# Shaping an antibody against a Bacillaceae sporulation protein

The starting design is an antibody Fv that sits across the strands of its target, a sporulation protein from Bacillaceae.

Target: MLLRKWMSRLGIGAAKIDLVLDSEIYKQGDVINGRYDIYGGTIEQKLKRIESDLVQTLNGKETHILNNCIYTASTVMAEENRAISFKCRLPEQLPLTDEKTTYKFVTKLIFENGTDSLDHDEIRVIPQ

Starting design: VH: QVQLQQWGAGLLKPSETLSLTCAVYGGSLNNQFWSWIRQPPGKGLEWIGEIDQSGGTTYNPSLKSRVTMSVDTSKNQFSLKVSSVTAADTAVYFCAREANIGGDFDVWGKGTTVTVSS VL: QSVLTQPPSASGTPGQRVSISCSGSSSNDLGKFVWWYQQLPGTAPKLLIFDNGGRPSGVPDRFSGSKSGTSASLAISGLRSEDEADYYCAATDNSRTVWVFGTGTKVTVL

The two are predicted to dock like this:
Amino acid sequence: MLLRKWMSRLGIGAAKIDLVLDSEIYKQGDVINGRYDIYGGTIEQKLKRIESDLVQTLNGKETHILNNCIYTASTVMAEENRAISFKCRLPEQLPLTDEKTTYKFVTKLIFENGTDSLDHDEIRVIPQ
Amino acid sequence: QVQLQQWGAGLLKPSETLSLTCAVYGGSLNNQFWSWIRQPPGKGLEWIGEIDQSGGTTYNPSLKSRVTMSVDTSKNQFSLKVSSVTAADTAVYFCAREANIGGDFDVWGKGTTVTVSS
Amino acid sequence: QSVLTQPPSASGTPGQRVSISCSGSSSNDLGKFVWWYQQLPGTAPKLLIFDNGGRPSGVPDRFSGSKSGTSASLAISGLRSEDEADYYCAATDNSRTVWVFGTGTKVTVL
């Protein structure tokens, strides 16, 4: 038990998060619908918050375009599967995806003991 | 912390247009969805519609023909109009924020009582 | 339009557990996610439970939610006098664009 708690603080056997979106390709100004699938690790963990940002990379420079966060006092039990809903609107004048411009959602699942889990989900932005 | 303040005329005659405004403090209209929800006296909650910073709207189908929502990003405000009111539109009207994660109404205004005279 | 049906009332004594159901008129009216709101007399509603069982920071852990494919439930354990309020479930359609609130349940603490 105590060893597993220490290993979880180092990310070993920790809960995981996966953002599932309704598409991989979006038009400028689209509404994005999705969910976060949370997979419990080897021990229970107290969830503190979820952060999920849309990150633009333009010529190697990262900029956080959208910032999303929810604070919660929920516990993720060992081996538990849970879903959390997600919805956001893309800016209408967002630069399009090309060889120099890429987009990804960077999601962090943050626990009260200071551990976190990270997920990256690429999307493509097209006109209209 | 985000707070909502709302105002508008509280006493209307039948056939008039209800007009309410909600101001957002401690946060921005951007990257969020904003709703109006009403509650007739002694009855339950009814969602009216939502709007985002671009002016994109979705309305409750039962009210769609009489409802218009708008946004003023320069004032950080959004508004509701309900045309051709009747006694059935008497209610407390709330504005609320719809969160992106969790999809919930996590911040509410204090409500505006609207009475439509007979 | 979809209707989310709740019992009109529920009651218990201090320390008891009270459960409130929420069901649609058809097998899929609840969608994937259900929310619960508490409304104290004369106040705006307050979020208690998001996404079936998530609890916002600041909501006591004696409030819990669950969903089984055809219905949802809010449970209040260790009932207290301040829990006397109206409780509403809510859901969206599958496109997550149209909100429907339940009929509401008045909880009385005896």
């Amino acid at each position: 038990m105590l060893l597993r708690k220490w290993m979880s603080r180092l990310g070993i056997g920790a809960a995981k998060i996966d953002l599932v979106l309704d598409s991989e390709i979006y038009k400028q100004g689209d509404v994005i619908n999705g969910r976060y699938d949370i997979y419990g690790g080897t021990i229970e963990q107290k969830l503190k918050r979820i952060e999920s940002d849309l990150v633009q990379t333009l010529n190697g420079k990262e900029t956080h375009i959208l910032n999303n966060c929810i604070y919660t006092a929920s516990t993720v039990m060992a081996e538990e599967n849970r879903a959390i809903s997600f919805k956001c609107r893309l800016p209408e004048q967002l630069p399009l995806t090309d060889e120099k411009t890429t987009y990804k959602f960077v999601t962090k699942l943050i626990f009260e003991n200071g551990t976190d889990s990270l997920d990256h989900d690429e999307i493509r932005v097209i006109p209209q | 912390q985000v707070q909502l303040q709302q105002w508008g005329a509280g006493l209307l005659k039948p056939s008039e247009t209800l007009s309410l405004t909600c101001a957002v403090y401690g946060g921005s209209l951007n990257n969020q969805f904003w709703s109006w929800i009403r509650q007739p006296p002694g009855k339950g909650l009814e969602w009216i519609g939502e709007i985002d910073q671009s002016g994109g709207t979705t309305y409750n189908p039962s009210l769609k023909s009489r409802v218009t929502m708008s946004v003023d990003t320069s004032k950080n405000q959004f508004s509701l109009k309900v045309s051709s009111v009747t006694a059935a539109d008497t209610a407390v009207y709330f504005c609320a924020r719809e969160a992106n994660i969790g999809g919930d109404f996590d911040v509410w205004g204090k409500g505006t009582t609207v009475t439509v005279s007979s | 339009q979809s209707v989310l049906t709740q019992p009109p009332s529920a009651s218990g004594t201090p320390g008891q557990r009270v459960s409130i159901s929420c069901s649609g008129s058809s097998s899929n009216d609840l969608g994937k996610f259900v929310w619960w709101y508490q409304q104290l007399p004369g106040t705006a509603p307050k979020l208690l439970i998001f996404d079936n069982g998530g609890r916002p920071s600041g909501v006591p852990d004696r409030f819990s939610g669950s969903k089984s494919g055809t219905s949802a439930s809010l449970a209040i354990s260790g009932l207290r006098s301040e829990d006397e309020a109206d409780y509403y479930c809510a859901a969206t359609d599958n496109s997550r664009t149209v909100w429907v609130f339940g009929t509401g349940t008045k909880v009385t603490v005896l």

Numbering is sequential along each chain. In CDR-H3, VH Ile101 rests on a largely hydrophobic target patch, while its neighbours make backbone hydrogen bonds with target Ser85 and Lys87. Acidic VH residues pair with target Lys87 and Arg89, and VL covers target Ile84 and the loop around Ala73. All structures here are computed, and outcomes come from a prediction model's score for each interface, not from measurement.

## 1. VL K32E + VL S95G

VL Lys32 sits near the like-charged target Arg35, and VL Ser95 grazes target Asn33. What follows from reversing the charge and removing the serine side chain?

The mutant is about level by the score, so the start remains the working design. Glu32 forms a salt bridge with Arg35, and Gly95 has no lasting contact. An exposed charge pair may be worth little, or the edits may offset each other.

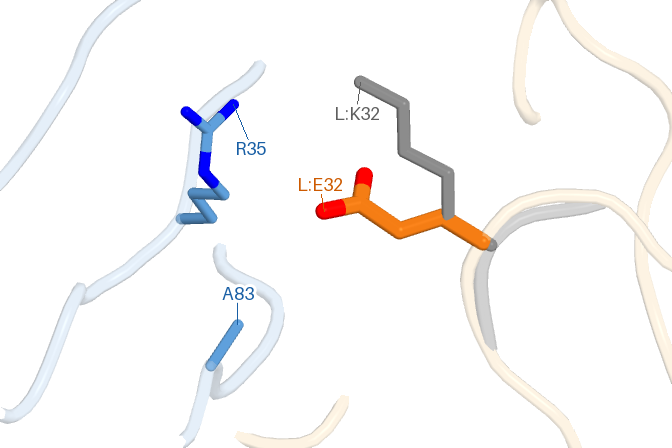
VL K32E, with the old side chain gray, the new one orange, and target Arg35 and Ala83 blue. Throughout, dashed lines are the polar contacts of just the one model drawn; the discussion ignores those that don't recur across predictions.

## 2. VH G102Y + VL R55K

VH Gly102 hydrogen-bonds through its backbone to target Ser85, while VL Arg55 bonds to target Thr72, Ala73 and Ser74. How do an added ring and a different cation fare?

They are far inferior by the score. Tyr102 reaches target Ile70, Thr72 and Ile84, but the backbone-to-backbone bond with Ser85 goes, and Lys55 lets go of the loop. The new packing probably cannot repay the lost hydrogen bonds.

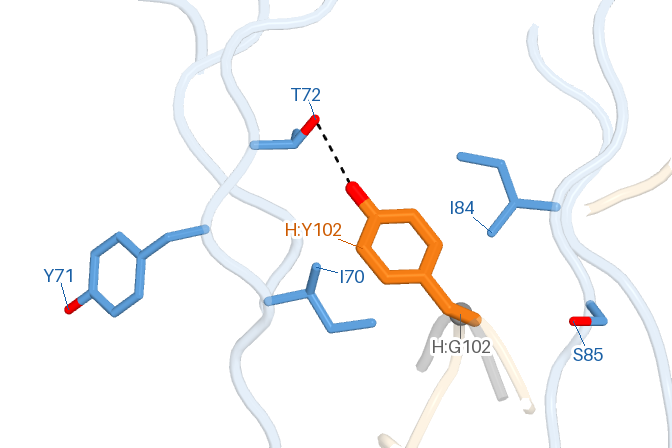
VH G102Y beside target Ile70, Thr72, Ile84 and Ser85.

## 3. VH E50Y + VH I101V

VH Glu50 forms a salt bridge with target Lys87. VH Ile101 nestles against target Tyr36, Ile50, Asn68, Cys69, Ile70 and Phe86. What happens when one turns aromatic and the other shortens?

The mutant is inferior by the score. Tyr50 only brushes Lys87, and Val101 keeps just Ile70 and Phe86. Lost charge pairing and a less well filled patch could both contribute.

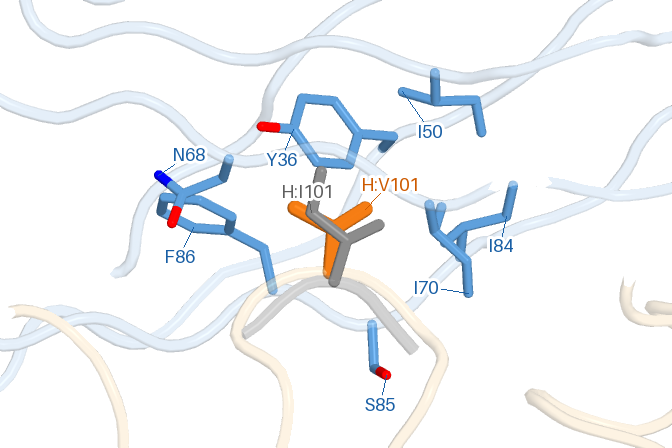
VH I101V among target Tyr36, Ile50, Ile70 and Phe86.

## 4. VL F33L + VL T97Q

VL Phe33 lies over target Ala83, Ile84 and Ser85, whereas VL Thr97 has no regular partner. What do leucine and glutamine make of these places?

By the score, this pair is far inferior. Leu33 touches only Ser85, Gln97 stays unengaged, and VH Asn100 loses its packing against target Lys87 and Cys88. A flat ring may cover the strand better than a branched chain, though an indirect effect of Gln97 is possible.

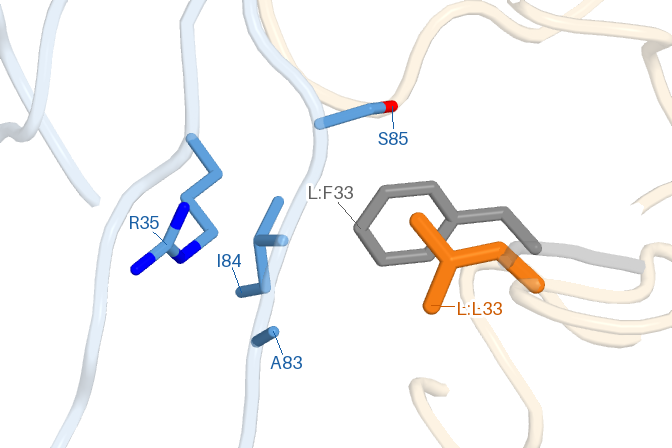
VL F33L near target Arg35, Ala83, Ile84 and Ser85.

## 5. VH G56S + VL K32E

VH Gly56 is just within reach of target Arg89, and VL Lys32 still faces target Arg35. How does the charge reversal do alongside an added hydroxyl?

This mutant is superior by the score and becomes the working design. Ser56 hydrogen-bonds to Arg89, while Glu32 only skims target Arg35 and Ala83. The new bond and relief of charge repulsion may both help. Mutant 1 hints that the reversal is not enough, but neither edit is tested alone.

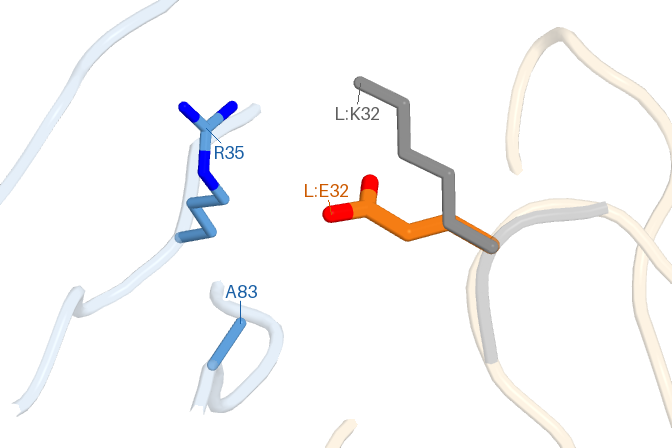
VL K32E next to target Arg35 and Ala83.

## 6. VH F33Q + VL R96E

VH Phe33 presses against target Val31, Lys87 and Cys88, and VL Arg96 hydrogen-bonds to target Gly34 and Lys87. How do an amide and an acid suit this basic neighbourhood?

The result is far inferior by the score. The model cannot place the mutant reliably, so its contacts are unknown. Losing both the ring's packing and arginine's hydrogen bond donors is a plausible cause.

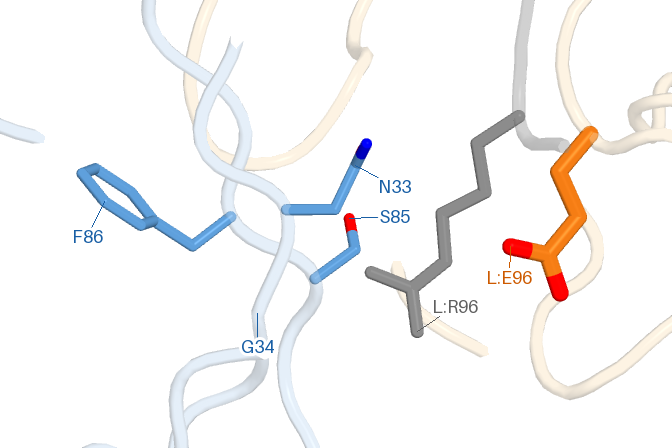
VL R96E, laid onto the earlier design's pose, with target Asn33, Gly34, Ser85 and Phe86.

## 7. VH E50A + VH N100D

VH Glu50 pairs with target Lys87, and VH Asn100 hydrogen-bonds to target Asn68 while leaning on Lys87 and Cys88. What if the negative charge moves from one position to the other?

The move proves inferior by the score. Ala50 loses contact, and Asp100 keeps its backbone bond with Lys87 but gains no salt bridge and drops the bond to Asn68. Charge seems to need the right placement, and aspartate lacks asparagine's side-chain donor.

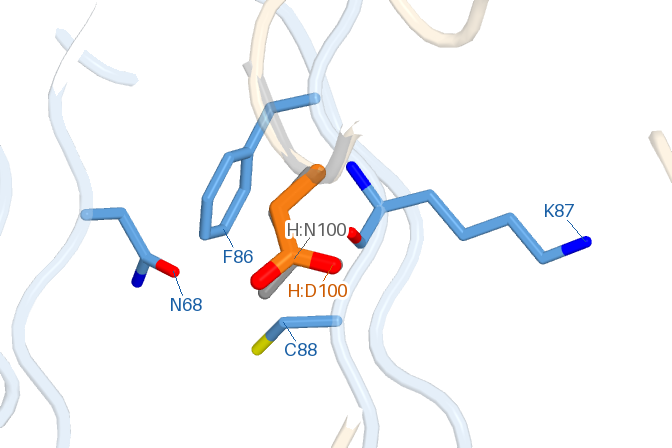
VH N100D with target Asn68, Phe86, Lys87 and Cys88.

## 8. VH I101N + VL R55Q

VH Ile101 fills the patch around target Tyr36 and Phe86, while VL Arg55 holds target Thr72 through Ser74. What comes of placing an amide at each?

The mutant is far inferior by the score. The antibody shifts, Asn101 keeps only Ile70 of the patch while its backbone bonds to target Ser85, and Gln55 disengages. A polar group probably suits this greasy surface poorly, and releasing the loop may add to the cost.

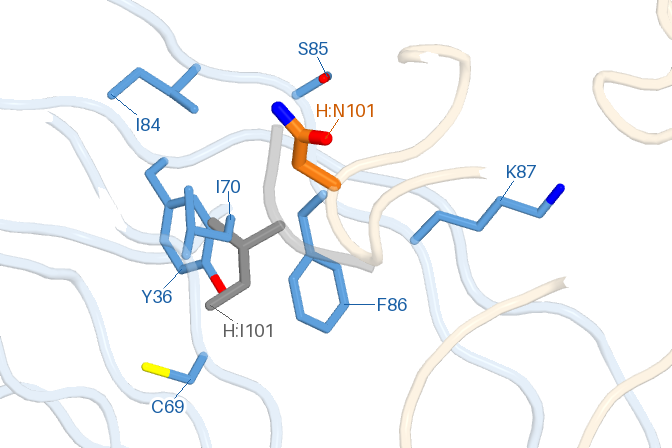
VH I101N among target Tyr36, Ile70, Ser85 and Phe86.

## 9. VH F33I + VL D51T

VH Phe33 covers target Val31, Lys87 and Cys88, and VL Asp51 bonds to both the backbone and side chain of target Ser85. How do branched replacements compare?

They come out far inferior by the score. Ile33 retains only Lys87, and Thr51 trades the Ser85 bonds for the backbone of target Ala83. VL Arg96 also loses hydrogen bonds, suggesting that the disturbance spreads beyond the edited sites.

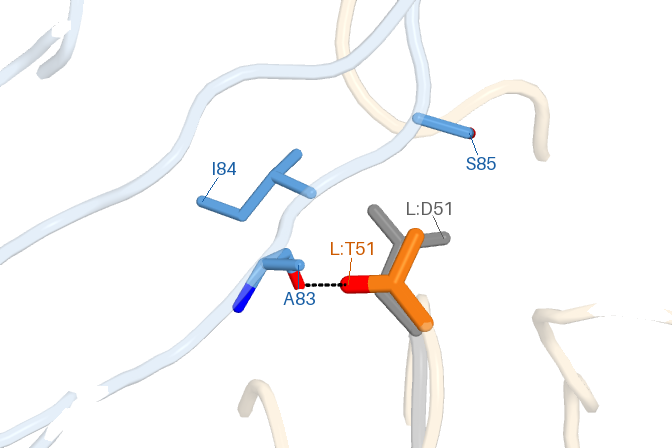
VL D51T alongside target Ala83, Ile84 and Ser85.

## 10. VH I101T + VL S95G

VH Ile101 spans the target's hydrophobic patch, and VL Ser95 lightly touches target Asn33. Threonine keeps isoleucine's branching and adds a hydroxyl, so how does this pair fare?

It is inferior by the score. Thr101 hydrogen-bonds to target Tyr36 but packs only against Tyr36 and Ile70, and Gly95 has no partner. Reduced nonpolar coverage would fit the valine and asparagine mutants too, although the glycine's share is unknown.

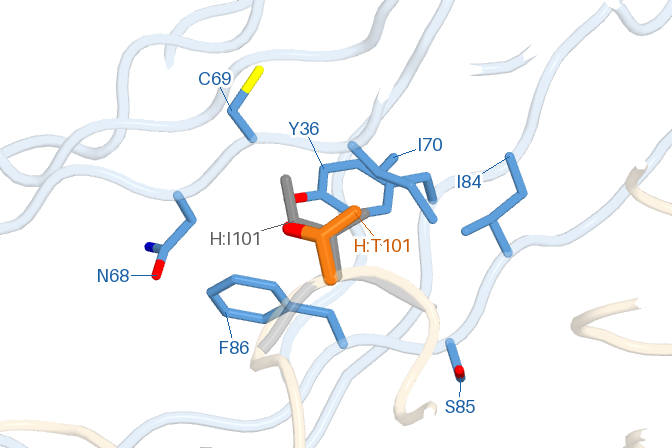
VH I101T with target Tyr36, Asn68, Ile70 and Phe86.

## 11. VH N100S + VH I101Y

VH Asn100 lies against target Asn68, Lys87 and Cys88, next to VH Ile101 in its patch. What if the first shrinks while the second grows?

By the score, the mutant is far inferior. Ser100 preserves the hydrogen bonds but not the packing. Tyr101 bonds to the backbone of target Cys69 yet misses Ile50 and Phe86, and VL Phe50 loses target Ile70 and Ile84. The patch appears to select for shape as well as size.

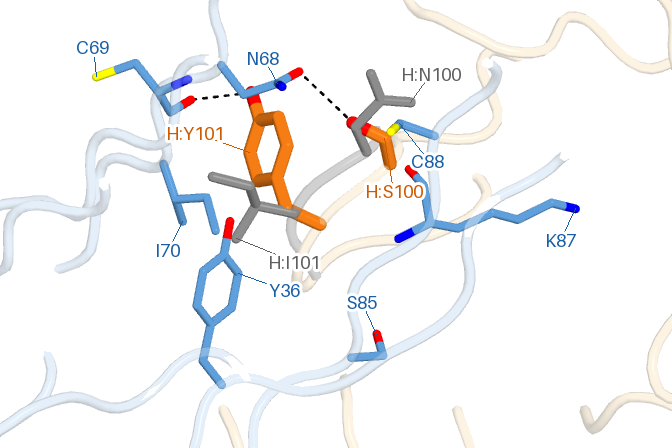
VH N100S + VH I101Y near target Tyr36, Asn68, Cys69, Ile70 and Lys87.

## 12. VH A99N + VH G103L

VH Ala99 has no consistent contact, and VH Gly103 offers only a backbone bond to target Ser85. What does enlarging both do?

The mutant is superior by the score, and both edits join the working design. Asn99 hydrogen-bonds to the backbone of target Cys69, and Leu103 lies along target Ser85, Phe86 and Lys87. VL Arg96 also gains a bond to the Phe86 backbone. Together the edits seem to widen the CDR-H3 footprint while sparing its centre.

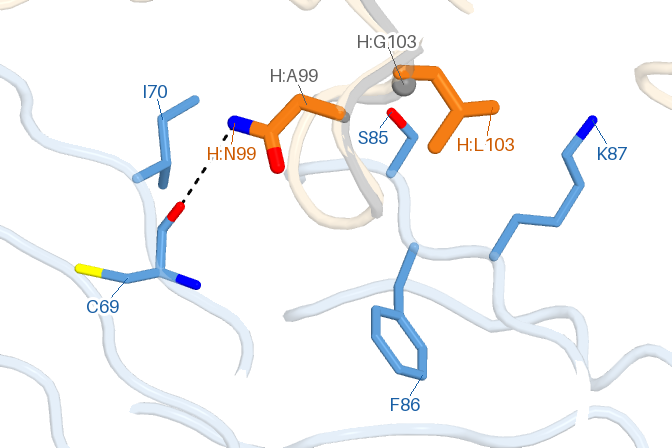
VH A99N + VH G103L with target Cys69, Ile70, Ser85, Phe86 and Lys87.

## 13. VH F33D + VH S56Q

VH Phe33 rests on target Val31, Lys87 and Cys88, and VH Ser56 bonds to target Arg89. How do an acid and a longer amide perform here?

They are far inferior by the score. Asp33 forms salt bridges with Lys87 and Arg89, and Gln56 reaches target Leu90 and Glu92. However, the antibody moves, and CDR-H3 loses bonds to target Asn68 and Cys69. The new polar contacts apparently cannot make up for the ring and the original seating.

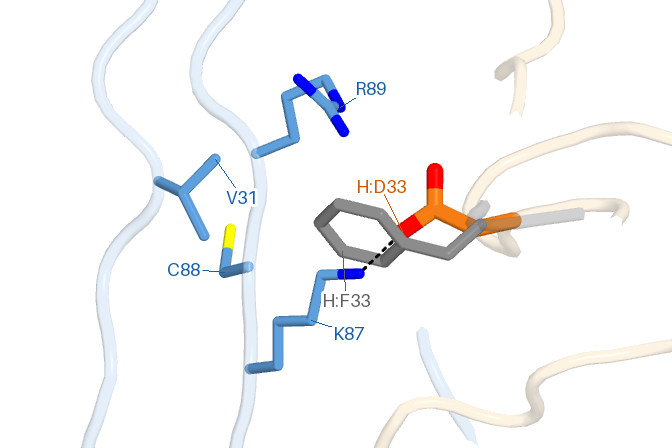
VH F33D beside target Val31, Lys87, Cys88 and Arg89.

## 14. VH N31V + VL R96K

VH Asn31 touches target Leu66 and bonds to Asn68, while VL Arg96 bonds to target Gly34, Phe86 and Lys87. What happens with replacements that leave the charge unchanged?

The mutant turns out far inferior by the score. Val31 merely grazes target Asn67 and Asn68, and Lys96 scarcely reaches target Asn33. Valine's side chain cannot hydrogen-bond, and lysine probably cannot span backbone carbonyls as arginine's broad guanidinium group does.

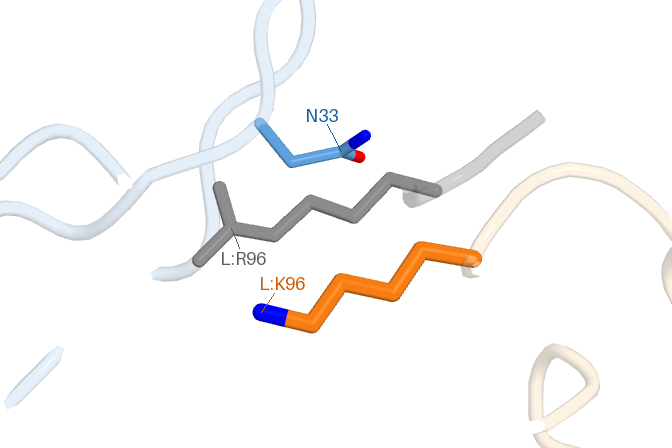
VL R96K near target Asn33, with the old binder laid onto the new pose.

## 15. VH S54W + VH L103S

VH Ser54 skims target Arg89 and Glu92, and VH Leu103 covers target Ser85 through Lys87. What follows from shifting bulk from the centre to the rim?

This exchange is inferior by the score. Trp54 settles against target Arg89, Pro91 and Glu92, while Ser103 bonds to Ser85 but gives up leucine's packing. VL Arg96 loses its bonds to Phe86 and Lys87. Central contacts may count for more than peripheral ones.

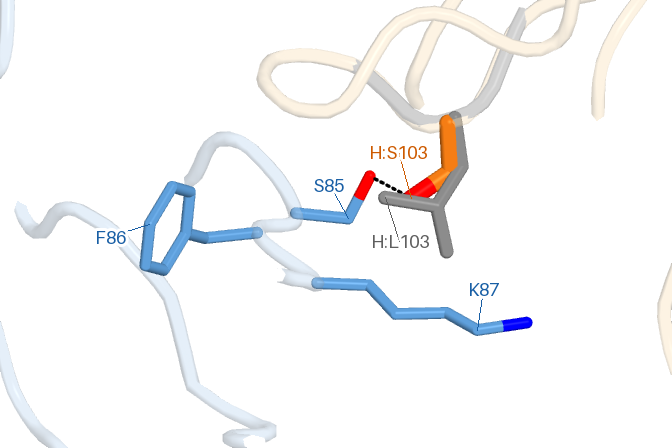
VH L103S along target Ser85, Phe86 and Lys87.

## 16. VH Q32Y + VL G54N

VH Gln32 has no stable target partner, and VL Gly54 only brushes target Ser74. How do larger side chains do at these sites?

The mutant is superior by the score and becomes the working design. Asn54 hydrogen-bonds to target Arg82 and the Ala83 backbone, and packs against Ile84, plausibly extending the hold on that strand. Tyr32 stays off the target, so contacts do not explain any part it plays.

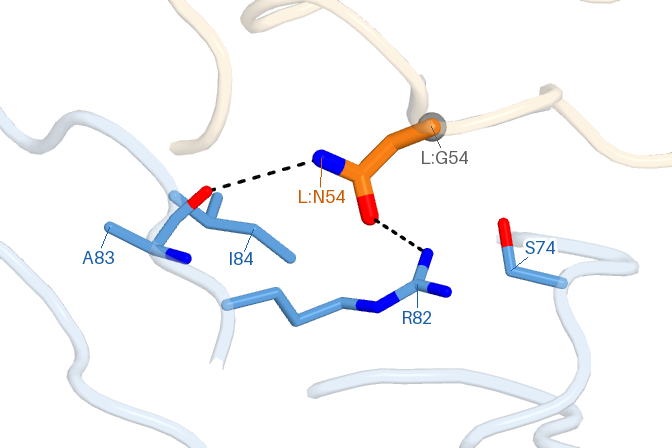
VL G54N among target Ser74, Arg82, Ala83 and Ile84.

## What this target wants

Mutant 16 is the best design overall, carrying VH Q32Y + G56S + A99N + G103L and VL K32E + G54N. It is far superior to the start by the score, and its interface is predicted with confidence.

Final design: VH: QVQLQQWGAGLLKPSETLSLTCAVYGGSLNNYFWSWIRQPPGKGLEWIGEIDQSGSTTYNPSLKSRVTMSVDTSKNQFSLKVSSVTAADTAVYFCARENNIGLDFDVWGKGTTVTVSS VL: QSVLTQPPSASGTPGQRVSISCSGSSSNDLGEFVWWYQQLPGTAPKLLIFDNGNRPSGVPDRFSGSKSGTSASLAISGLRSEDEADYYCAATDNSRTVWVFGTGTKVTVL

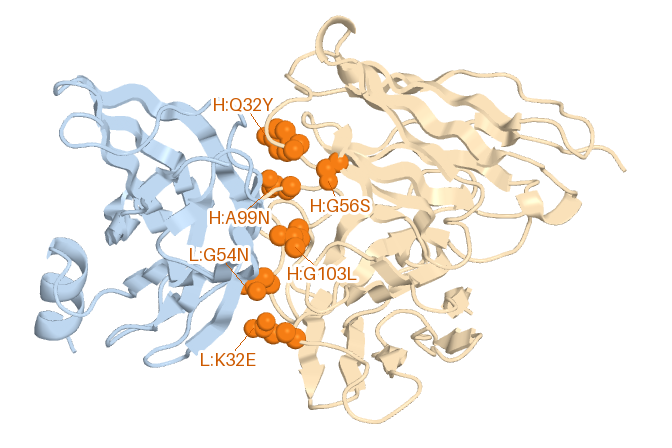
The final complex, with the target pale blue, the binder pale orange, and side chains that differ from the start as orange spheres.

The predictions favor a binder that follows the target strand from Arg82 to Arg89 and fills the neighbouring hydrophobic patch with isoleucine at VH 101, flanked by VH Asn100 and Gly102 for backbone pairing. They favor aromatic rings at VH 33 and VL 33, acids at VH 50, 52 and 98 facing target Lys87 and Arg89, VL Asp51 at target Ser85, and arginines at VL 55 and 96 to engage target backbone.

Predicted gains come with building out small, lightly engaged residues: compact polar side chains at VH 56, VH 99 and VL 54, and leucine at VH 103. Since the edits come in pairs, individual preferences remain inferences. The predictions argue against resizing VH Ile101 or making it polar, swapping those arginines for lysine, and sacrificing central packing for extra salt bridges or contacts at the rim.